# Side-chain swaps in a minibinder against a helix-turn-helix protein

The target was a helix-turn-helix protein from Gammaproteobacteria, or possibly one domain of it.

Target sequence: MPGSLATQHFARRLKAARLAAGYTQTELGVRIGLEEDVASTRINRYEKAVHKADIETIEKMARELGVPAAYLLASDDRLAKAILGFASLKPGDQDAVLAAIKKLAPNLPDIV

Starting binder sequence: SEEDKKARLEDAEVMFEIFFKEGGISDESLEEMLKMKRFQKLAAIAFPGKSEEELREMIRKNPEEFKKSFLEKLEKQ

Folding the sequences together gives this model.
């Protein structure tokens, strides 16, 4: 049985990021510290939405894949794309995006 | 190994599902796929010696035939 919608999004994004990085499931698993003989099985279960990764494992995968952990966890695709794009920008451009967001959503709480 | 061969076919099929749509592939999607390191590695297996430009032309000429040939070449390897 496939997991929740969030688990399905995570699984799909994990696979896409791994393919973009050029890793096999075994290579990704070994890079995050799994034993070689179980690495592909464990990664495959995450990519099939059969198992949920804990936060520490998610952070390790994100680091090895060069994407924000928030990208993998995003609630919808539009948000995921925004997170990935934002992370790729230089700090000055990130500030410009934050300023634009503040203008469009001026009542956002200042919580960070 | 047989696990590596299965992984190649599965990865190729998923990349095709991501980037190809009914009627072919957009220019933007084509460029994104060509830049994926996993695609590059699998293309080197399926079509050894083909340049990125040659692969682009093959895909644009006949997207469905490219997908079929790509999978066949990977399966035989």
């Amino acid at each position: 049985m496939p997991g929740s919608l969030a688990t399905q999004h995570f699984a799909r994004r994990l696979k896409a990021a791994r393919l973009a990085a050029g890793y096999t499931q075994t290579e990704l698993g070994v890079r995050i510290g799994l034993e070689e003989d179980v690495a592909s099985t464990r990664i495959n279960r995450y990519e099939k939405a059969v198992h949920k990764a804990d936060i520490e494992t998610i952070e390790k995968m994100a680091r090895e894949l060069g994407v924000p952990a928030a990208y993998l966890l995003a609630s919808d695709d539009r948000l995921a794309k925004a997170i990935l794009g934002f992370a790729s920008l230089k700090p000055g451009d990130q500030d410009a995006v934050l300023a634009a967001i503040k203008k469009l959503a001026p009542n956002l709480p200042d919580i960070v | 190994s047989e696990e590596d061969k299965k992984a190649r076919l599965e990865d190729a099929e998923v990349m095709f599902e991501i980037f190809f749509k009914e009627g072919g592939i957009s220019d933007e999607s084509l460029e994104e796929m060509l830049k994926m390191k996993r695609f590059q590695k699998l293309a080197a297996i399926a079509f050894p010696g083909k340049s990125e430009e040659e692969l682009r032309e093959m895909i644009r000429k006949n997207p469905e035939e490219f997908k079929k040939s790509f999978l066949e070449k990977l399966e035989k390897q």

All structures and binding outcomes described here were computed rather than measured.

## Trial 1: Arg38Met

Arg38, in the binder's third helix, lay against the target's Leu19 and Gly22, close to Arg18, and shared a backbone hydrogen bond with Leu19. The binder was altered by Arg38Met, and its predicted grip tightened.

Methionine kept the Leu19 and Gly22 contacts and added Tyr23 and Thr24, while binder Lys41 gained a salt bridge to target Glu27. Removing a positive charge beside Arg18 probably helped, as may the broader packing. This variant became the incumbent, the best design so far and the basis for further swaps.

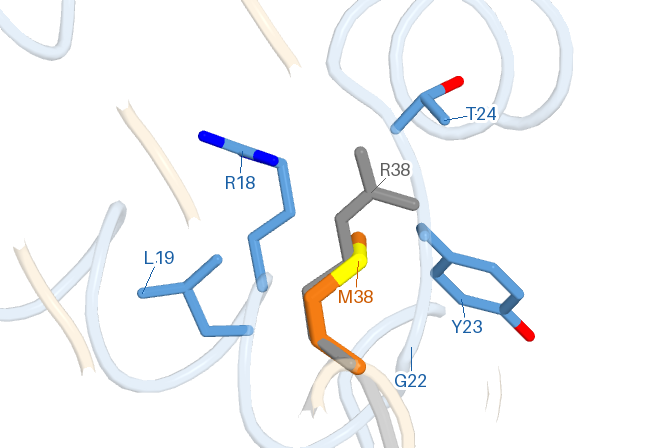
Arg38Met, with the old side chain gray, the new one orange, and target Arg18, Leu19, Gly22, Tyr23 and Thr24 blue. Throughout, dashed lines are the polar contacts of just the one model drawn; the text follows the consensus of the predictions, so the two can differ.

## Trial 2: Asp11Tyr

Asp11, in the binder's first helix, formed a salt bridge with target Arg18 and rested on Leu19. After Asp11Tyr, predicted binding was sharply reduced.

The variant could not be placed reliably on the target. Tyrosine removed the negative charge and added bulk, either of which might have spoiled the fit. Asp11 stayed.

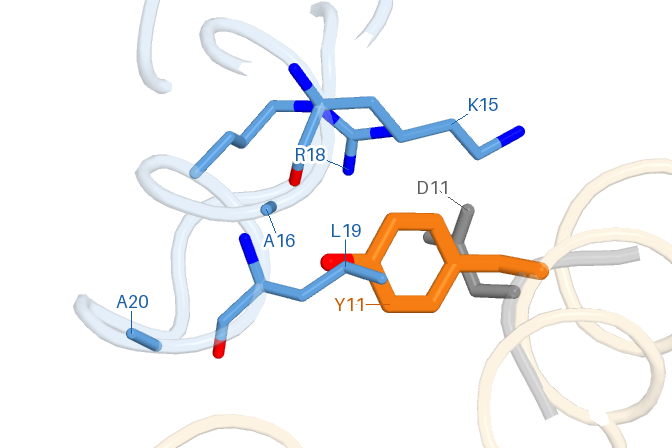
Asp11Tyr, laid onto the incumbent's pose, with target Lys15, Ala16, Arg18, Leu19 and Ala20.

## Trial 3: Met15Ile

Met15, also in the binder's first helix, only grazed target Leu19. The complex bearing Met15Ile was predicted to be tighter than the incumbent's.

Isoleucine made equally faint contact, so the interface offered no explanation, though a less flexible side chain may have steadied the binder's own packing. The swap was carried forward.

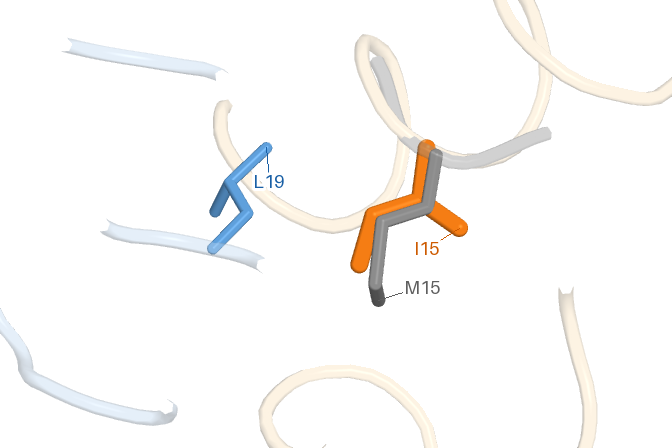
Met15Ile beside target Leu19.

## Trial 4: Lys37Phe

Lys37, in the binder's third helix, leaned on target Ala21. As a result of Lys37Phe, a great deal of predicted affinity was lost.

No trustworthy arrangement of the complex emerged. A rigid, nonpolar ring may have been a poor substitute for a flexible, charged chain here. The incumbent kept its lysine.

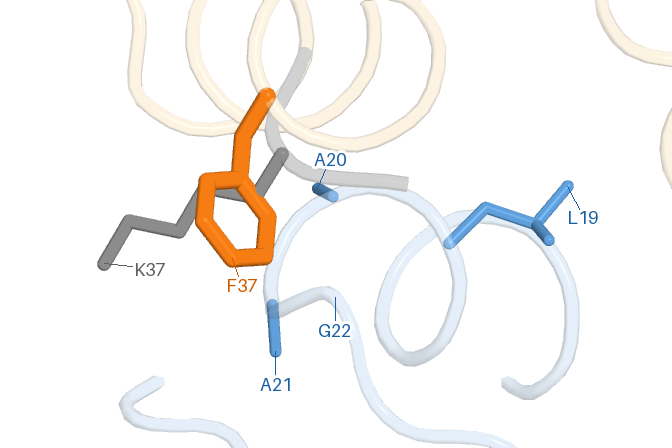
Lys37Phe, overlaid on the incumbent's pose, with target Leu19, Ala20, Ala21 and Gly22.

## Trial 5: Asp11Gln

Asp11Gln replaced the binder's acidic contact with target Arg18 and Leu19 by a neutral amide. The predicted outcome was a large loss of affinity.

The binder's position became uncertain. Glutamine can form hydrogen bonds, but it is longer than aspartate and cannot make a salt bridge, and both differences may have mattered. The swap was dropped.

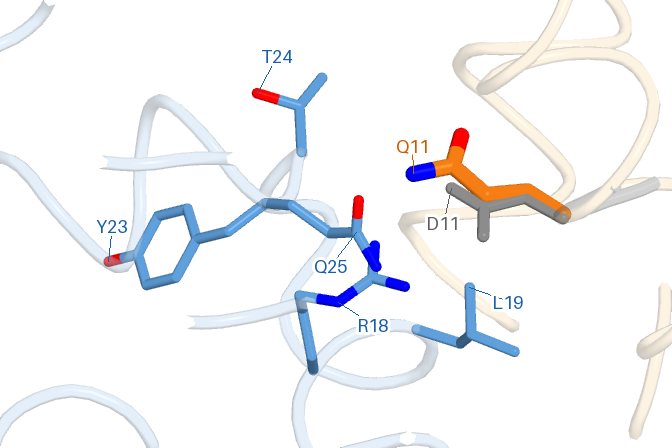
Asp11Gln, laid onto the incumbent's pose, with target Arg18, Leu19, Tyr23, Thr24 and Gln25.

## Trial 6: Lys37Gln

The binder was altered by Lys37Gln, at the position touching target Ala21. Its modelled grip loosened.

Glutamine still lay against Ala21, so the contacts did not account for the decline. Both replacements for Lys37 removed a positive charge, which suggested that the charge was useful even without a direct partner. Lys37 remained.

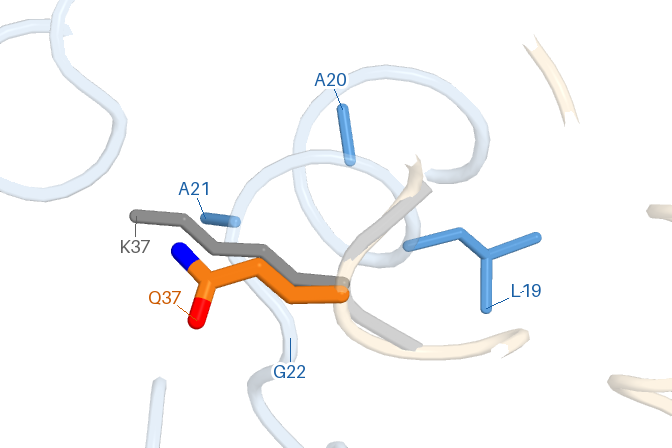
Lys37Gln near target Leu19, Ala20, Ala21 and Gly22.

## Trial 7: Met38Tyr

The incumbent's Met38 nestled against target Leu19, Gly22 and Tyr23, its backbone hydrogen-bonded to that of Leu19. Computed binding after Met38Tyr was greatly reduced.

The modelled complex was too uncertain to show new contacts. Methionine can bend to follow the target's loop, whereas a broad aromatic ring perhaps could not. Met38 was retained.

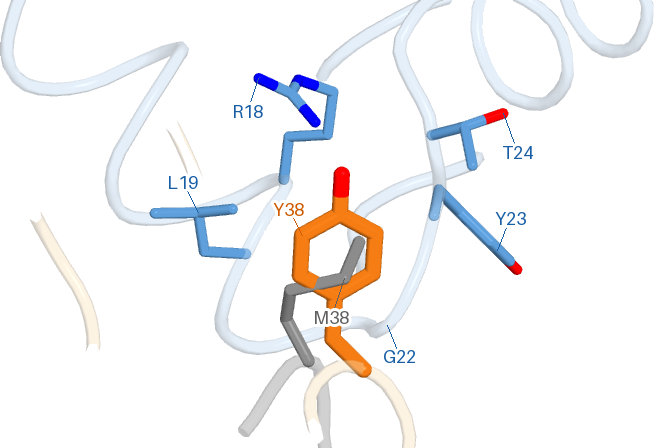
Met38Tyr with target Arg18, Leu19, Gly22, Tyr23 and Thr24.

## Trial 8: Ser29Ala

Ser29, in the binder's second helix, had no lasting contact with the target. With Ser29Ala, the complex was expected to be about as tight as the incumbent's.

Alanine did not engage the target either. It generally favors helices, but any such benefit went unseen, and the swap was not kept.

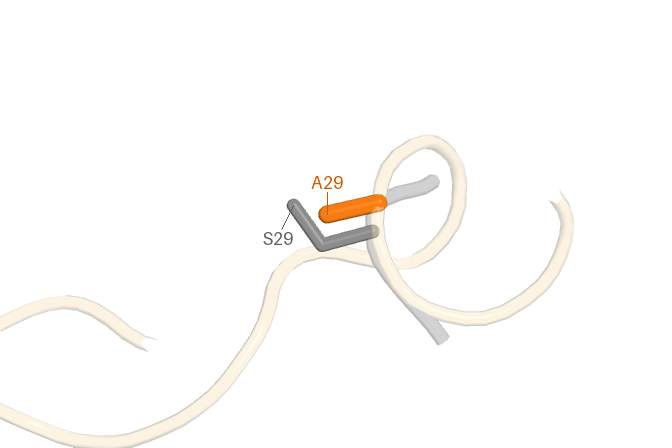
Ser29Ala, with no target residue close enough to draw.

## Trial 9: Val14Tyr

Val14, in the binder's first helix, sat against target Lys15 and Leu19. As a result of Val14Tyr, predicted affinity was gained.

Tyrosine touched the same residues, and binder Asp4 picked up a hydrogen bond to target Thr26. Its ring and hydroxyl may have suited this partly greasy, partly charged patch better than the small, purely nonpolar valine did. The variant became the incumbent.

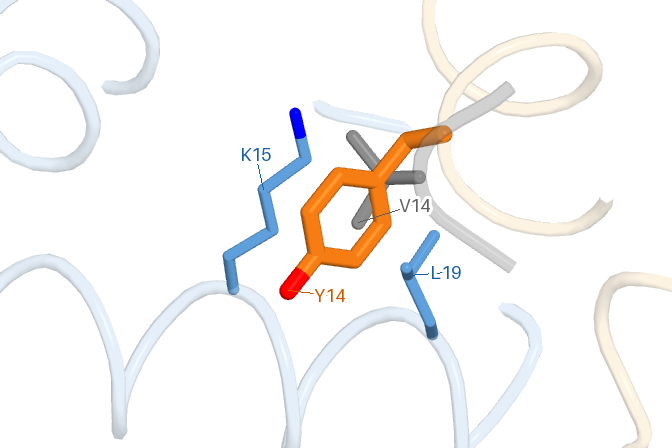
Val14Tyr beside target Lys15 and Leu19.

## Trial 10: Tyr14Asp

Tyr14Asp exchanged the binder's ring on target Lys15 and Leu19 for a short acid. The predicted outcome was essentially no change in affinity.

Aspartate lost touch with Leu19 but stayed against Lys15 and formed a salt bridge with it. Binder Ile15 settled onto target Leu19 and binder Met36 onto Ala20, while the bond from Asp4 to target Thr26 disappeared. These gains and losses plausibly cancelled out. The incumbent kept Tyr14.

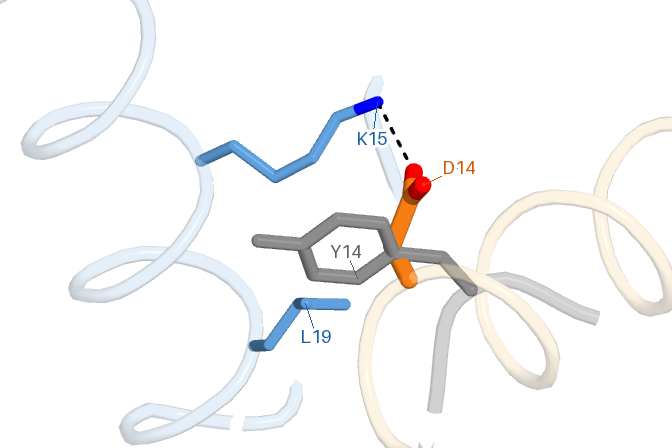
Tyr14Asp with target Lys15 and Leu19.

## Trial 11: Asp4Glu

Asp4, early in the binder's first helix, was hydrogen-bonded to target Thr26. Lengthening it through Asp4Glu left the predicted grip much as it was.

Glutamate found no consistent partner on the target, which suggested that the hydrogen bond had contributed little. Asp4 stayed.

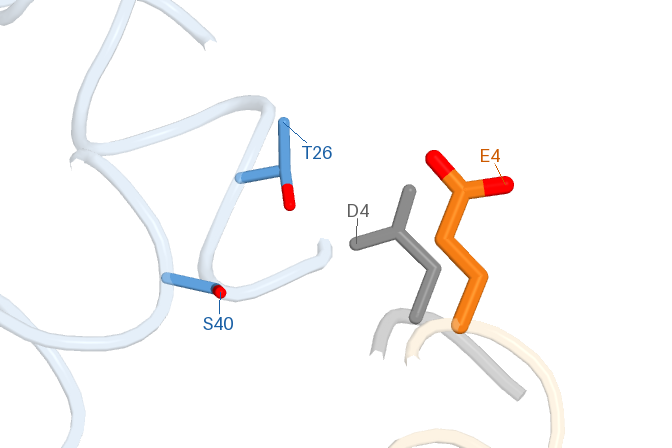
Asp4Glu near target Thr26 and Ser40.

## Trial 12: Met36Phe

Met36, in the loop before the binder's third helix, rested on target Leu19. Predicted binding after Met36Phe was about unchanged.

Phenylalanine reached both Leu19 and Ala20. Elsewhere, binder Glu3 gained a hydrogen bond to target Thr41, and binder Glu10 a salt bridge to target Lys48. Polar pairings compete with water, which may partly explain why the added contacts brought no advantage. The swap was set aside.

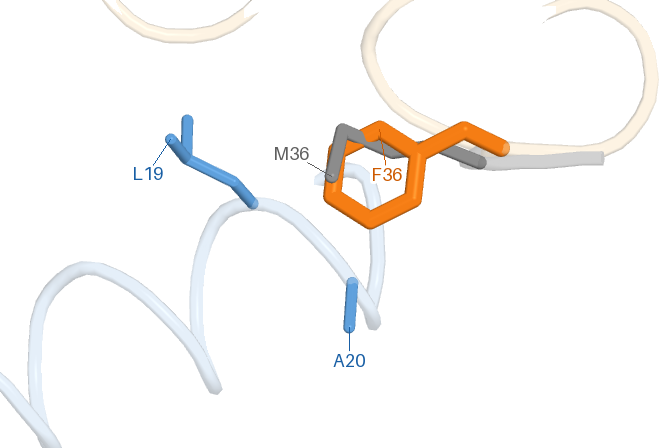
Met36Phe beside target Leu19 and Ala20.

## Trial 13: Asp11Thr

Asp11Thr put a short, neutral, branched residue where the binder met target Arg18 and Leu19. The resulting complex was predicted to be far looser than the incumbent's.

No dependable binding geometry was obtained. Threonine is close to aspartate in size, so the missing charge or the branched shape was the likelier cause. The incumbent stood.

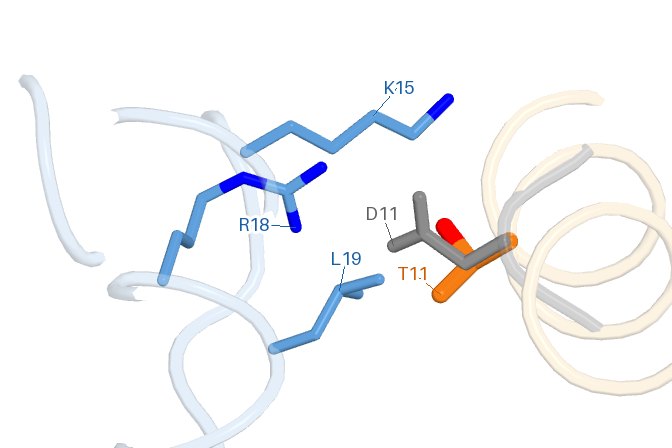
Asp11Thr, overlaid on the incumbent's pose, with target Lys15, Arg18 and Leu19.

## Trial 14: Ala7Ser

Ala7, in the binder's first helix, lightly brushed target Gln25 and Ser40. With Ala7Ser, predicted affinity was neither appreciably gained nor lost.

Serine hydrogen-bonded to Gln25, and binder Glu10 formed a salt bridge with target Lys48. The new bonds may only have repaid the cost of displacing water. Ala7 was retained.

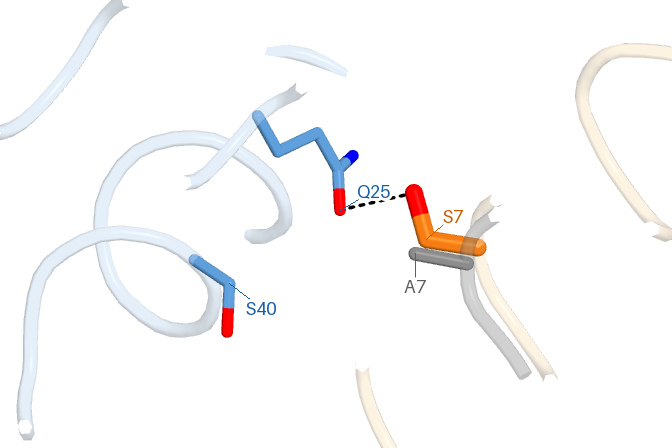
Ala7Ser near target Gln25 and Ser40.

## Trial 15: Asp11Glu

Asp11Glu added one carbon to the binder side chain that paired with target Arg18 and lay on Leu19. The predicted outcome was a steep loss of affinity.

Glutamate preserved both interactions. Binder Lys41 came to rest on target Gly22, and Asp4 lost its seemingly dispensable bond to target Thr26. These changes hardly explained so large a drop, but the longer chain may have reached Arg18 only under strain. Charge alone was apparently insufficient, and Asp11 stayed.

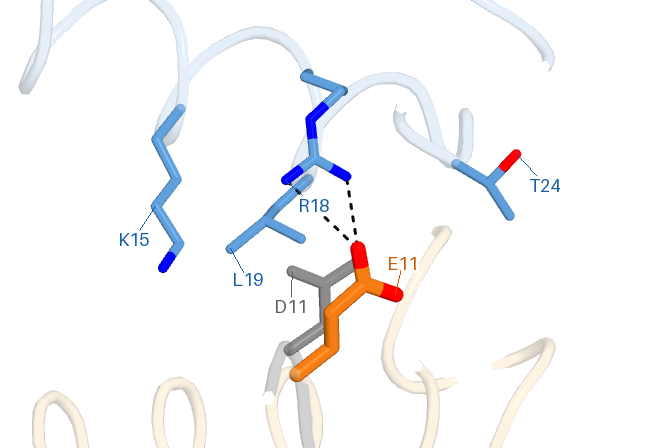
Asp11Glu with target Lys15, Arg18, Leu19 and Thr24.

## Trial 16: Leu30Val

Leu30, in the binder's second helix, made no persistent contact with the target. The complex bearing Leu30Val was computed to be about as tight as the incumbent's.

Valine likewise stayed out of the interface, and the fold presumably tolerated the smaller side chain. The swap was not adopted.

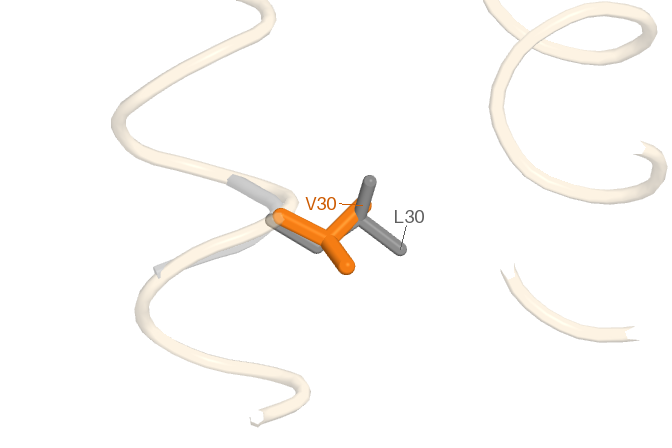
Leu30Val, with no target residue near enough to show.

## The best design: Val14Tyr, Met15Ile and Arg38Met

The highest-ranked variant carried these three swaps and was predicted to bind far better than the start, with a confidently modelled interface.

Final binder sequence: SEEDKKARLEDAEYIFEIFFKEGGISDESLEEMLKMKMFQKLAAIAFPGKSEEELREMIRKNPEEFKKSFLEKLEKQ

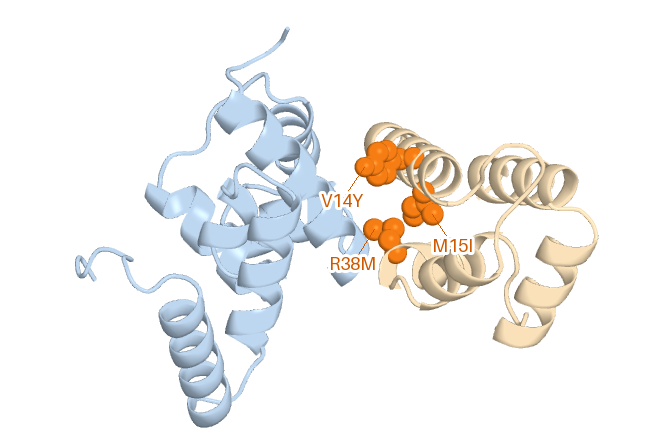
The whole final complex, with the target pale blue, the binder pale orange, and the side chains from Val14Tyr, Met15Ile and Arg38Met as orange spheres.

## What this target wants from a binder

The predictions favored a binder that surrounded target Leu19 with positions 11, 14, 36 and 38 while respecting the positive charges nearby. Position 11 needed aspartate opposite target Arg18, and even glutamate fared much worse. Position 38 did best with flexible, neutral methionine along the target loop from Gly22 to Thr24. Nearby, binder Lys41 bonded to target Glu27 and the backbone of Gly22, though it was never varied.

Binder position 14 accepted either tyrosine across target Lys15 and Leu19 or aspartate paired with Lys15. Lysine was preferred at 37 and isoleucine over methionine at 15, while 36 took methionine or phenylalanine.

The predictions argued against replacing Asp11 or Lys37, and against arginine or a bulky ring at 38. Extra polar contacts at the edges and the swaps tried in the second helix made little difference.